# Fitting a nanobody to a RadC-like JAB domain

The surface this nanobody covers is a patchwork of loops, helix and strand, where hydrophobic side chains lie among charged ones. It belongs to the target, a RadC-like JAB domain-containing protein from Bacteroidota.

Target sequence: MEKQNMLQCAEIQLTYRPVIKAQHRPKIETGRQAYELLLSSWDEGNIELIEQFKPMLLNRSNKVLGIYTVSTGRMAGCFVDVKLVFASALLSCAHHVILAHNHPSGNLRPSELDLSMTRRIKEAGRVLDIQVLDHIIVTPDGYYSFADEGIL

Starting nanobody: EVQLVESGGGVVQPGGSLRLSCAASGFTLSDYAMHWVRQAPGKGPEWVSSIGRSGWVKLYADSVKGRFTISRDNSKNTLYLQMNSLRPEDTALYYCARTPPKFFLAVRLGRKYDYSSQGTLVTVSS

Computed backbone of the complex, before any changes:
């Protein structure tokens, strides 16, 4: 009797409830298309001010399920929690991910942190059968695609 | 005609150095990602190093990081691999390869190379 009252744990439920009617979800076939969608959804007030990391979540047909903001950093760098990238992917039933972040300075060159983070996320994706298709660095005037550059 | 011709292989003692060259013709080397790949006797191909199309990013396999340096000279349309502190396990056929710009490249080192050189043998032995 007393044993059942000593400890209780939170009950955890996993639910995905798509709220957006998917009549014409964007299909992504190129880095340019990914950049244009990311740019159009990016807060113009923040894109040149703070660094944000946003996985784009795609189904197996490369239709966009959503864009999730994992981290918001200061003007110099932000750390990405890999668990949050894949939590968003798993909860949305994504099979593919395009990684994206902005450089407020307008510099398109990847940092060493960007390279190491991409490698970590790709390895986690390999284990979870969630393919990282690209990593896009976003600025108002252009982009850098790891895939187009042959370094992904 | 696209052509990749490598040179600079040979026999060296452990701890020695070699510089491999890969001369490109029929295309502008800086329009493509370029790679060095090696194949040890009886083993499959192993990716060694890459330089991105823009030249901003250089990548290395963990086994060679800190010892090997990839570079290119756009005026000579030539790719290089400087190999320092060579070890017996670096013994392999080394070749260069090209990747066209493409979206949806695979995560693992399974990038499709559209052209590759024939290879130059590097032997590290005492």
């Amino acid at each position: 009797m007393e044993k059942q009252n000593m400890l209780q744990c939170a009950e955890i439920q996993l639910t995905y409830r798509p709220v957006i009617k998917a009549q014409h979800r964007p299909k992504i076939e190129t880095g340019r298309q990914a950049y244009e969608l990311l740019l159009s959804s990016w807060d113009e007030g923040n894109i040149e001010l703070i660094e944000q990391f946003k996985p784009m979540l795609l189904n197996r047909s490369n239709k966009v399920l959503g864009i999730y903001t994992v981290s918001t950093g200061r003007m110099a760098g932000c750390f990405v929690d890999v668990k949050l990238v894949f939590a968003s992917a798993l909860l949305s039933c994504a099979h593919h991910v395009i990684l994206a972040h902005n450089h407020p300075s307008g510099n398109l060159r990847p940092s060493e942190l960007d390279l190491s983070m991409t490698r970590r996320i790709k390895e986690a994706g390999r284990v979870l059968d969630i393919q990282v298709l690209d990593h896009i660095i976003v600025t108002p005037d252009g982009y850098y695609s790891f895939a187009d550059e042959g370094i992904l | 005609e696209v052509q990749l011709v490598e040179s600079g292989g040979g026999v060296v003692q452990p701890g020695g150095s070699l510089r491999l060259s890969c001369a490109a013709s029929g295309f502008t080397l800086s329009d493509y990602a370029m790679h060095w790949v090696r194949q040890a006797p009886g083993k499959g191909p192993e990716w060694v190093s890459s330089i991105g199309r823009s030249g901003w990013v250089k990548l290395y396999a963990d086994s060679v990081k800190g010892r090997f340096t990839i570079s290119r000279d756009n005026s000579k349309n030539t790719l290089y691999l400087q190999m320092n502190s060579l070890r017996p396990e670096d013994t392999a056929l080394y070749y260069c390869a090209r990747t066209p710009p493409k979206f949806f490249l695979a995560v693992r080192l399974g990038r499709k190379y559209d052209y590759s050189s024939q290879g130059t043998l590097v032997t590290v032995s005492s």

All structures and binding effects here are inferred by computation, not observed in experiments. Each candidate is compared with the baseline, the best design so far. Residues are numbered sequentially along each chain, without an antibody numbering scheme.

## The binder's aromatic side chains

Problem: Binder Phe104, in the third binding loop (CDR3), rests against target Ile28, Glu29 and Leu133. With p.Phe104Lys, is the binder predicted to become less sticky?

Solution: No, about equally sticky, so the baseline stays. Lysine only grazes target Glu29, but binder Leu105 now meets that residue, perhaps offsetting the lost ring.

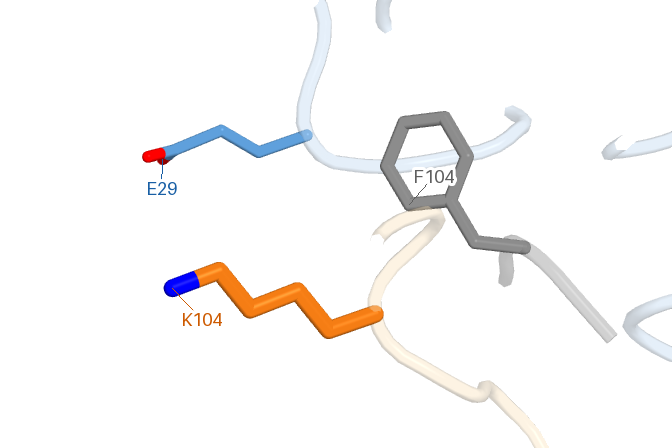
The p.Phe104Lys change by target Glu29, with the old binder overlaid on the new pose, the old side chain gray, the new one orange and the target blue. The close-ups each come from a single predicted structure, whose polar contacts are dashed; the discussion ignores those that don't recur across predictions.

Problem: Binder Trp56, in CDR2, lies against target Leu108, Arg109 and Tyr144. If we introduce p.Trp56Tyr, should we expect improvement?

Solution: No, expect a decline. Tyrosine keeps target Arg109 and Tyr144 but loses Leu108, suggesting that a single ring cannot span this patch.

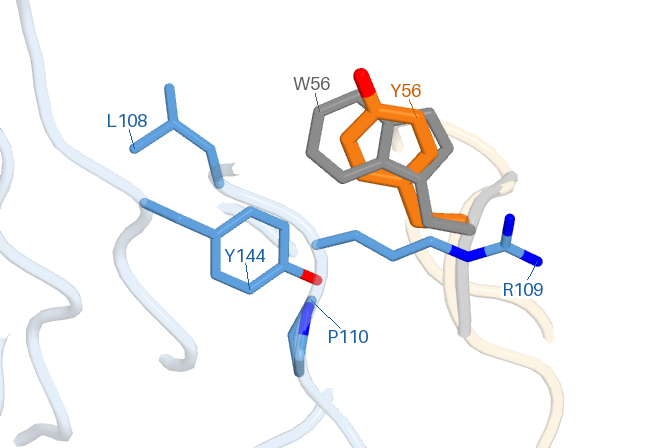
The p.Trp56Tyr change with target Leu108, Arg109, Pro110 and Tyr144.

Problem: Binder Phe103, in CDR3, touches target Thr30. Up, down or flat: predicted binding after p.Phe103Gly?

Solution: Up, and the change joins the baseline. Glycine only brushes target Ala147 and Asp148, while binder Val107 gains contact with target Leu133 and Leu152. Removing the ring may let the loop settle differently.

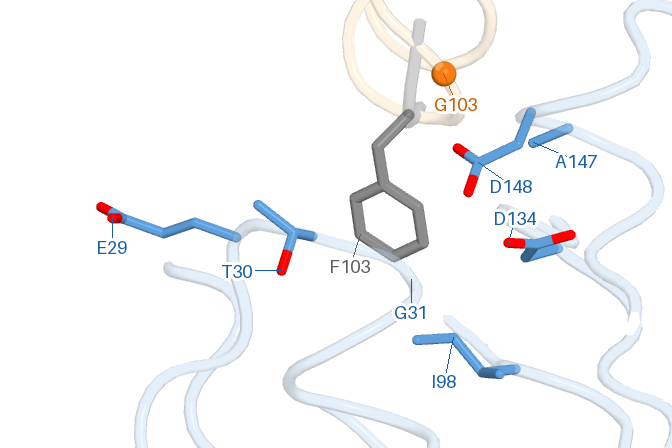
The p.Phe103Gly change near target Thr30, Ala147 and Asp148.

## CDR1 and CDR2 against the target's loops

Problem: Binder Ala33, in CDR1, sits against target Gly150. Does p.Ala33Gln lose or gain predicted affinity?

Solution: It loses a great deal, although glutamine keeps the contact and adds a hydrogen bond to the target's Gly150 backbone. The extra bulk probably costs more than that bond returns.

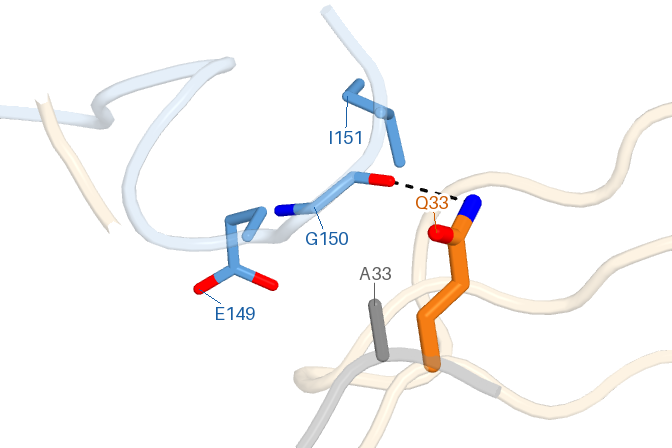
The p.Ala33Gln change with target Glu149, Gly150 and Ile151.

Problem: Binder Val57, in CDR2, nestles among target Pro110, Leu115 and Ile151. Weaker or stronger: modelled binding with p.Val57Tyr?

Solution: Far weaker. The candidate cannot be placed reliably, so its contacts are unknown. Tyrosine may simply be too large for this hydrophobic site.

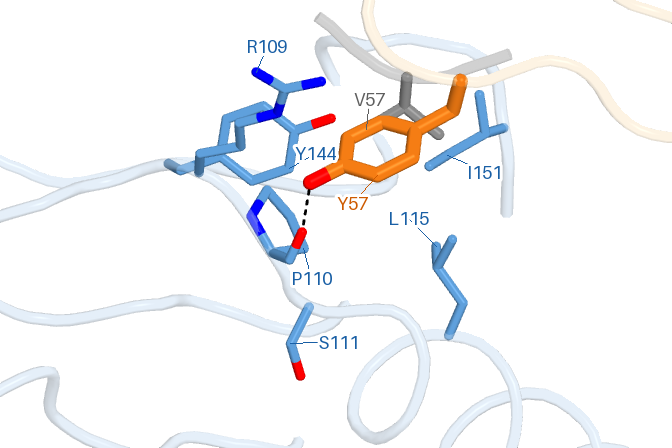
The p.Val57Tyr change near target Pro110, Leu115 and Ile151.

Problem: Binder Trp56 spans target Leu108, Arg109 and Tyr144. Does p.Trp56Val make the modelled binder less sticky?

Solution: Yes, less sticky. The new residue forms a backbone hydrogen bond to target Arg109 but misses Leu108. Binder Leu59 and Val107 also lose target Ile151 and Leu133, respectively, so tryptophan may steady the wider interface.

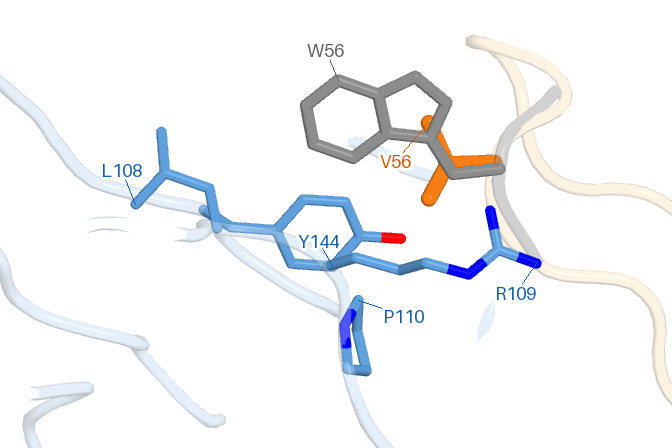
The p.Trp56Val change with target Leu108, Arg109, Pro110 and Tyr144.

Problem: The change p.Trp56Lys puts a flexible, positive side chain in place of the rings covering that same patch. Should we expect improvement?

Solution: No, expect a steep decline. No dependable bound arrangement emerges. Plausibly, lysine lacks the broad face needed here and is repelled by target Arg109.

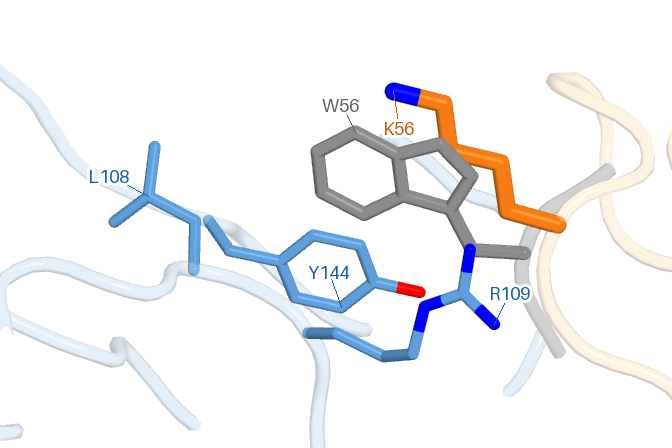
The p.Trp56Lys change with target Leu108, Arg109 and Tyr144.

Problem: Binder Ala33 meets target Gly150, and p.Ala33Val adds two methyl groups there. Is computed binding up, down or flat?

Solution: Sharply down. Valine still touches target Gly150, but binder Val107 loses its backbone hydrogen bond to target Gln131. With both polar and nonpolar replacements faring badly, size is the likely obstacle.

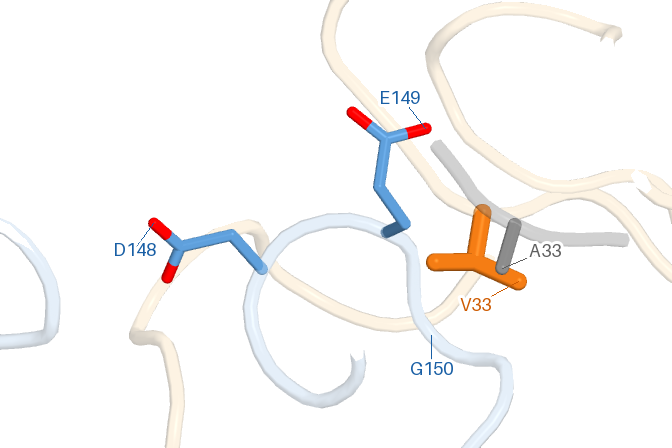
The p.Ala33Val change with target Asp148, Glu149 and Gly150.

## Around target Leu133, Glu149 and Gly150

Problem: In the current baseline, binder Phe104 contacts target Ile28, Glu29, Thr30 and Leu133. Does p.Phe104Ile lose or gain computed affinity?

Solution: It gains, and is carried forward with p.Phe103Gly. Isoleucine lies against target Thr30, Leu133 and Asp134. Its compact, branched shape may fit better than either a ring or a long lysine.

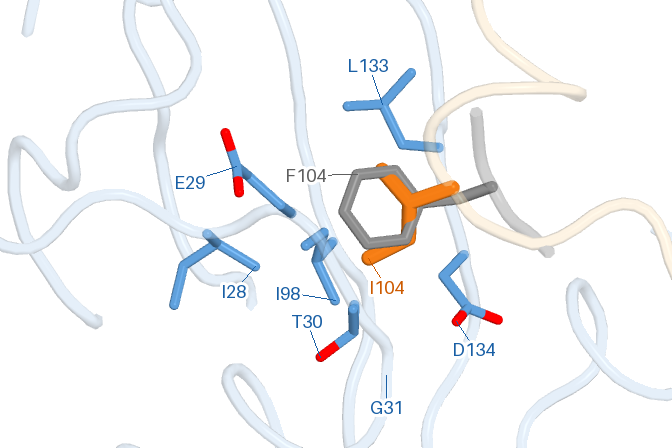
The p.Phe104Ile change near target Glu29, Thr30, Leu133 and Asp134.

Problem: Binder Ser54, in CDR2, hydrogen-bonds to target Glu149 through both backbone and side chain. Weaker or stronger: predicted binding with p.Ser54Gln?

Solution: Weaker. Glutamine keeps the backbone bond and leans on target Tyr144 and Glu149, but the side-chain bond disappears. The added packing apparently cannot replace it.

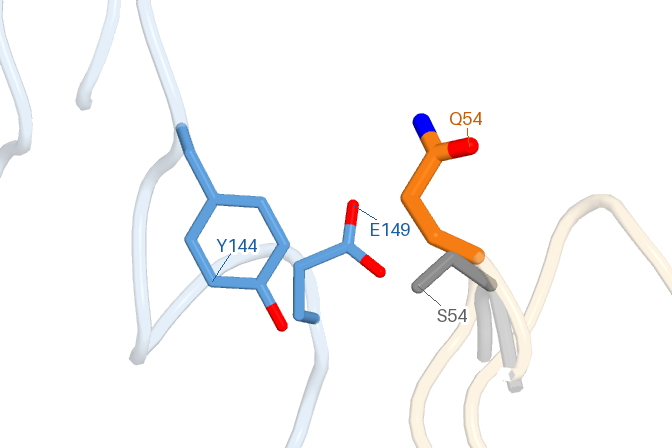
The p.Ser54Gln change with target Tyr144 and Glu149.

Problem: Binder Pro101, in CDR3, has no lasting contact with the target. With p.Pro101Gly, is the binder expected to be less sticky?

Solution: No, about equally sticky, and proline stays. Glycine finds no consistent partner either, and the result suggests that proline's rigidity matters little here.

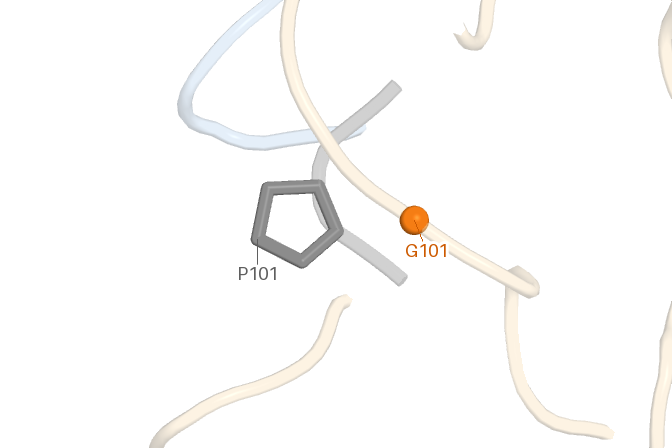
The p.Pro101Gly change, with the old binder overlaid on the new pose and no target residue near enough to draw.

Problem: Binder Ala33 still rests on target Gly150. If we remove its methyl group with p.Ala33Gly, should we expect improvement?

Solution: Yes, improvement is expected, and this candidate becomes the baseline. Glycine only skims target Glu149 and Gly150, yet other binder residues engage: Arg53 meets target Asp148, Thr99 meets target Gly150, and the Gly103 backbone hydrogen-bonds to target Asp148. Binder Arg108 does lose contact with target Leu133. A closer approach would explain why glycine outranks alanine, and alanine far outranks valine and glutamine.

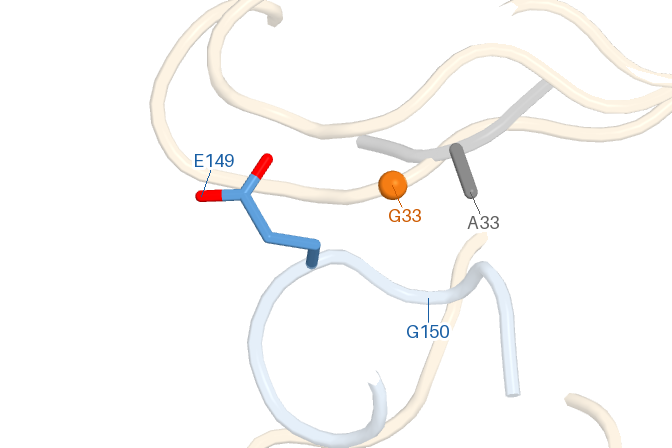
The p.Ala33Gly change with target Glu149 and Gly150.

## Polar and nonpolar contacts of CDR3 and CDR2

Problem: Binder Arg108, in CDR3, hydrogen-bonds to the backbone of target Arg60 and touches target Asn62 and His96. Up, down or flat: predicted binding after p.Arg108Leu?

Solution: Flat, so arginine stays. Leucine trades those contacts for hydrophobic packing against target Leu133, seemingly an even exchange.

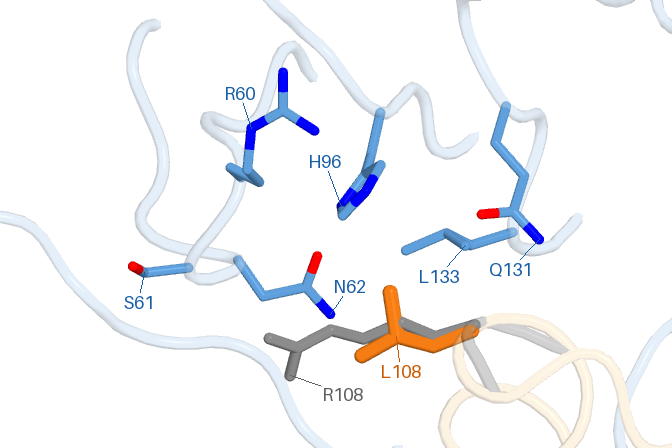
The p.Arg108Leu change near target Arg60, Asn62, His96 and Leu133.

Problem: Binder Val57 touches target Pro110, Leu115 and Ile151, and p.Val57Thr swaps one of its methyls for a hydroxyl. Does the candidate lose or gain predicted affinity?

Solution: It loses. Threonine keeps target Leu115 and Ile151 and hydrogen-bonds to Tyr144, and binder Leu59 gains contact with target Leu115. However, target Pro110 is let go. This site probably suits a wholly nonpolar group, since burying a hydroxyl means stripping away its water.

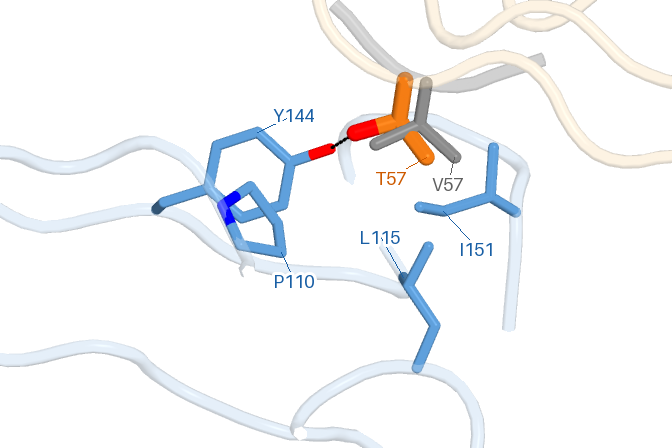
The p.Val57Thr change with target Pro110, Leu115, Tyr144 and Ile151.

Problem: Binder Ser54 holds target Glu149 through backbone and hydroxyl. Weaker or stronger: modelled binding with p.Ser54Arg?

Solution: Neither, and serine stays. Arginine keeps the backbone bond, forms a salt bridge with target Glu149, lies against it and Tyr144, and hydrogen-bonds to the target's Tyr143 backbone. Unlike glutamine, it still gives the carboxylate a polar side-chain partner, which may be why it breaks even.

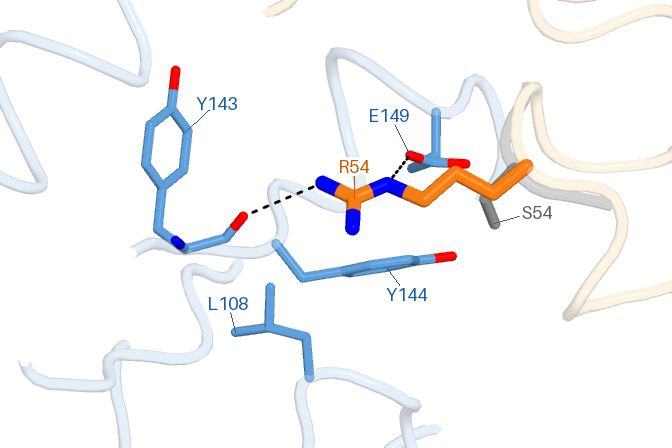
The p.Ser54Arg change with target Leu108, Tyr143, Tyr144 and Glu149.

Problem: Binder Arg108 reaches target Arg60, Asn62 and His96. With the shorter, neutral side chain of p.Arg108Gln, is the binder predicted to be less sticky?

Solution: No, about equally sticky, leaving the baseline in place. Glutamine hydrogen-bonds to target Asn62 and touches His96 and Leu133, while binder Ile104 loses a contact with target Glu29. This area seems to offer several comparable sets of partners.

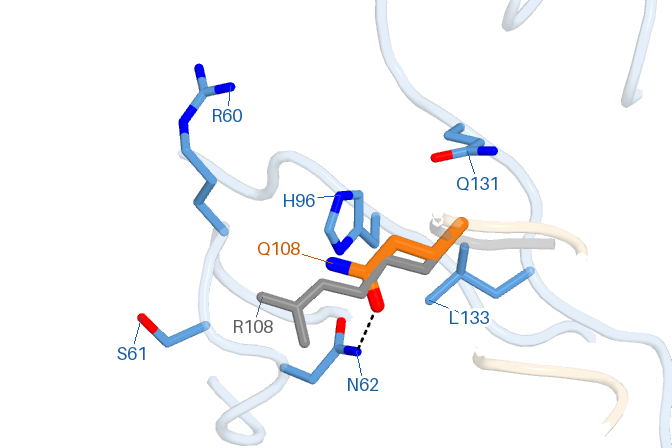
The p.Arg108Gln change near target Arg60, Asn62, His96 and Leu133.

## The whole interface

The best design is p.Ala33Gly + p.Phe103Gly + p.Phe104Ile. It ranks far above the start, and its interface is predicted with confidence.

Final sequence: EVQLVESGGGVVQPGGSLRLSCAASGFTLSDYGMHWVRQAPGKGPEWVSSIGRSGWVKLYADSVKGRFTISRDNSKNTLYLQMNSLRPEDTALYYCARTPPKGILAVRLGRKYDYSSQGTLVTVSS

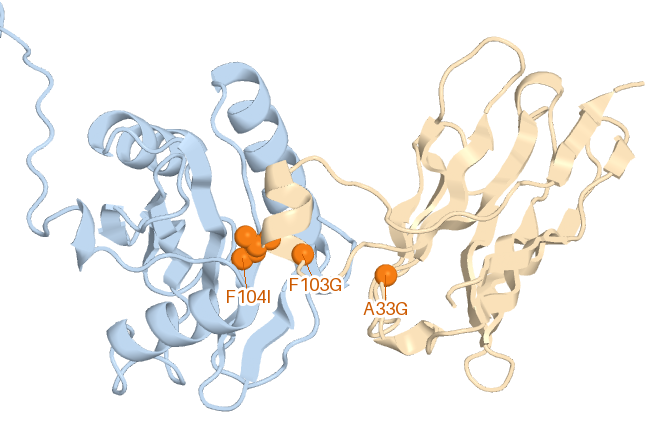
The final complex, with the target pale blue, the binder pale orange and the side chains that differ from the start as orange spheres.

In the binder's CDR2, the predictions favor a broad aromatic Trp56 across target Leu108, Arg109 and Tyr144, and a small nonpolar Val57 among target Pro110, Leu115 and Ile151. They also favor a polar partner for target Glu149 at binder position 54, either serine or arginine. Binder Arg53 forms a salt bridge to the same glutamate, though no candidate varies it.

Elsewhere on the binder, they favor glycine at 33 and 103 and isoleucine at 104, with Val107 lying against target Leu133 and Leu152. Binder positions 101 and 108 tolerate the replacements tried.

The predictions argue against bulk at binder position 33, smaller or positive side chains at 56, large or polar ones at 57, and glutamine at 54. On this surface, an extra hydrogen bond does not appear to make up for a poor fit.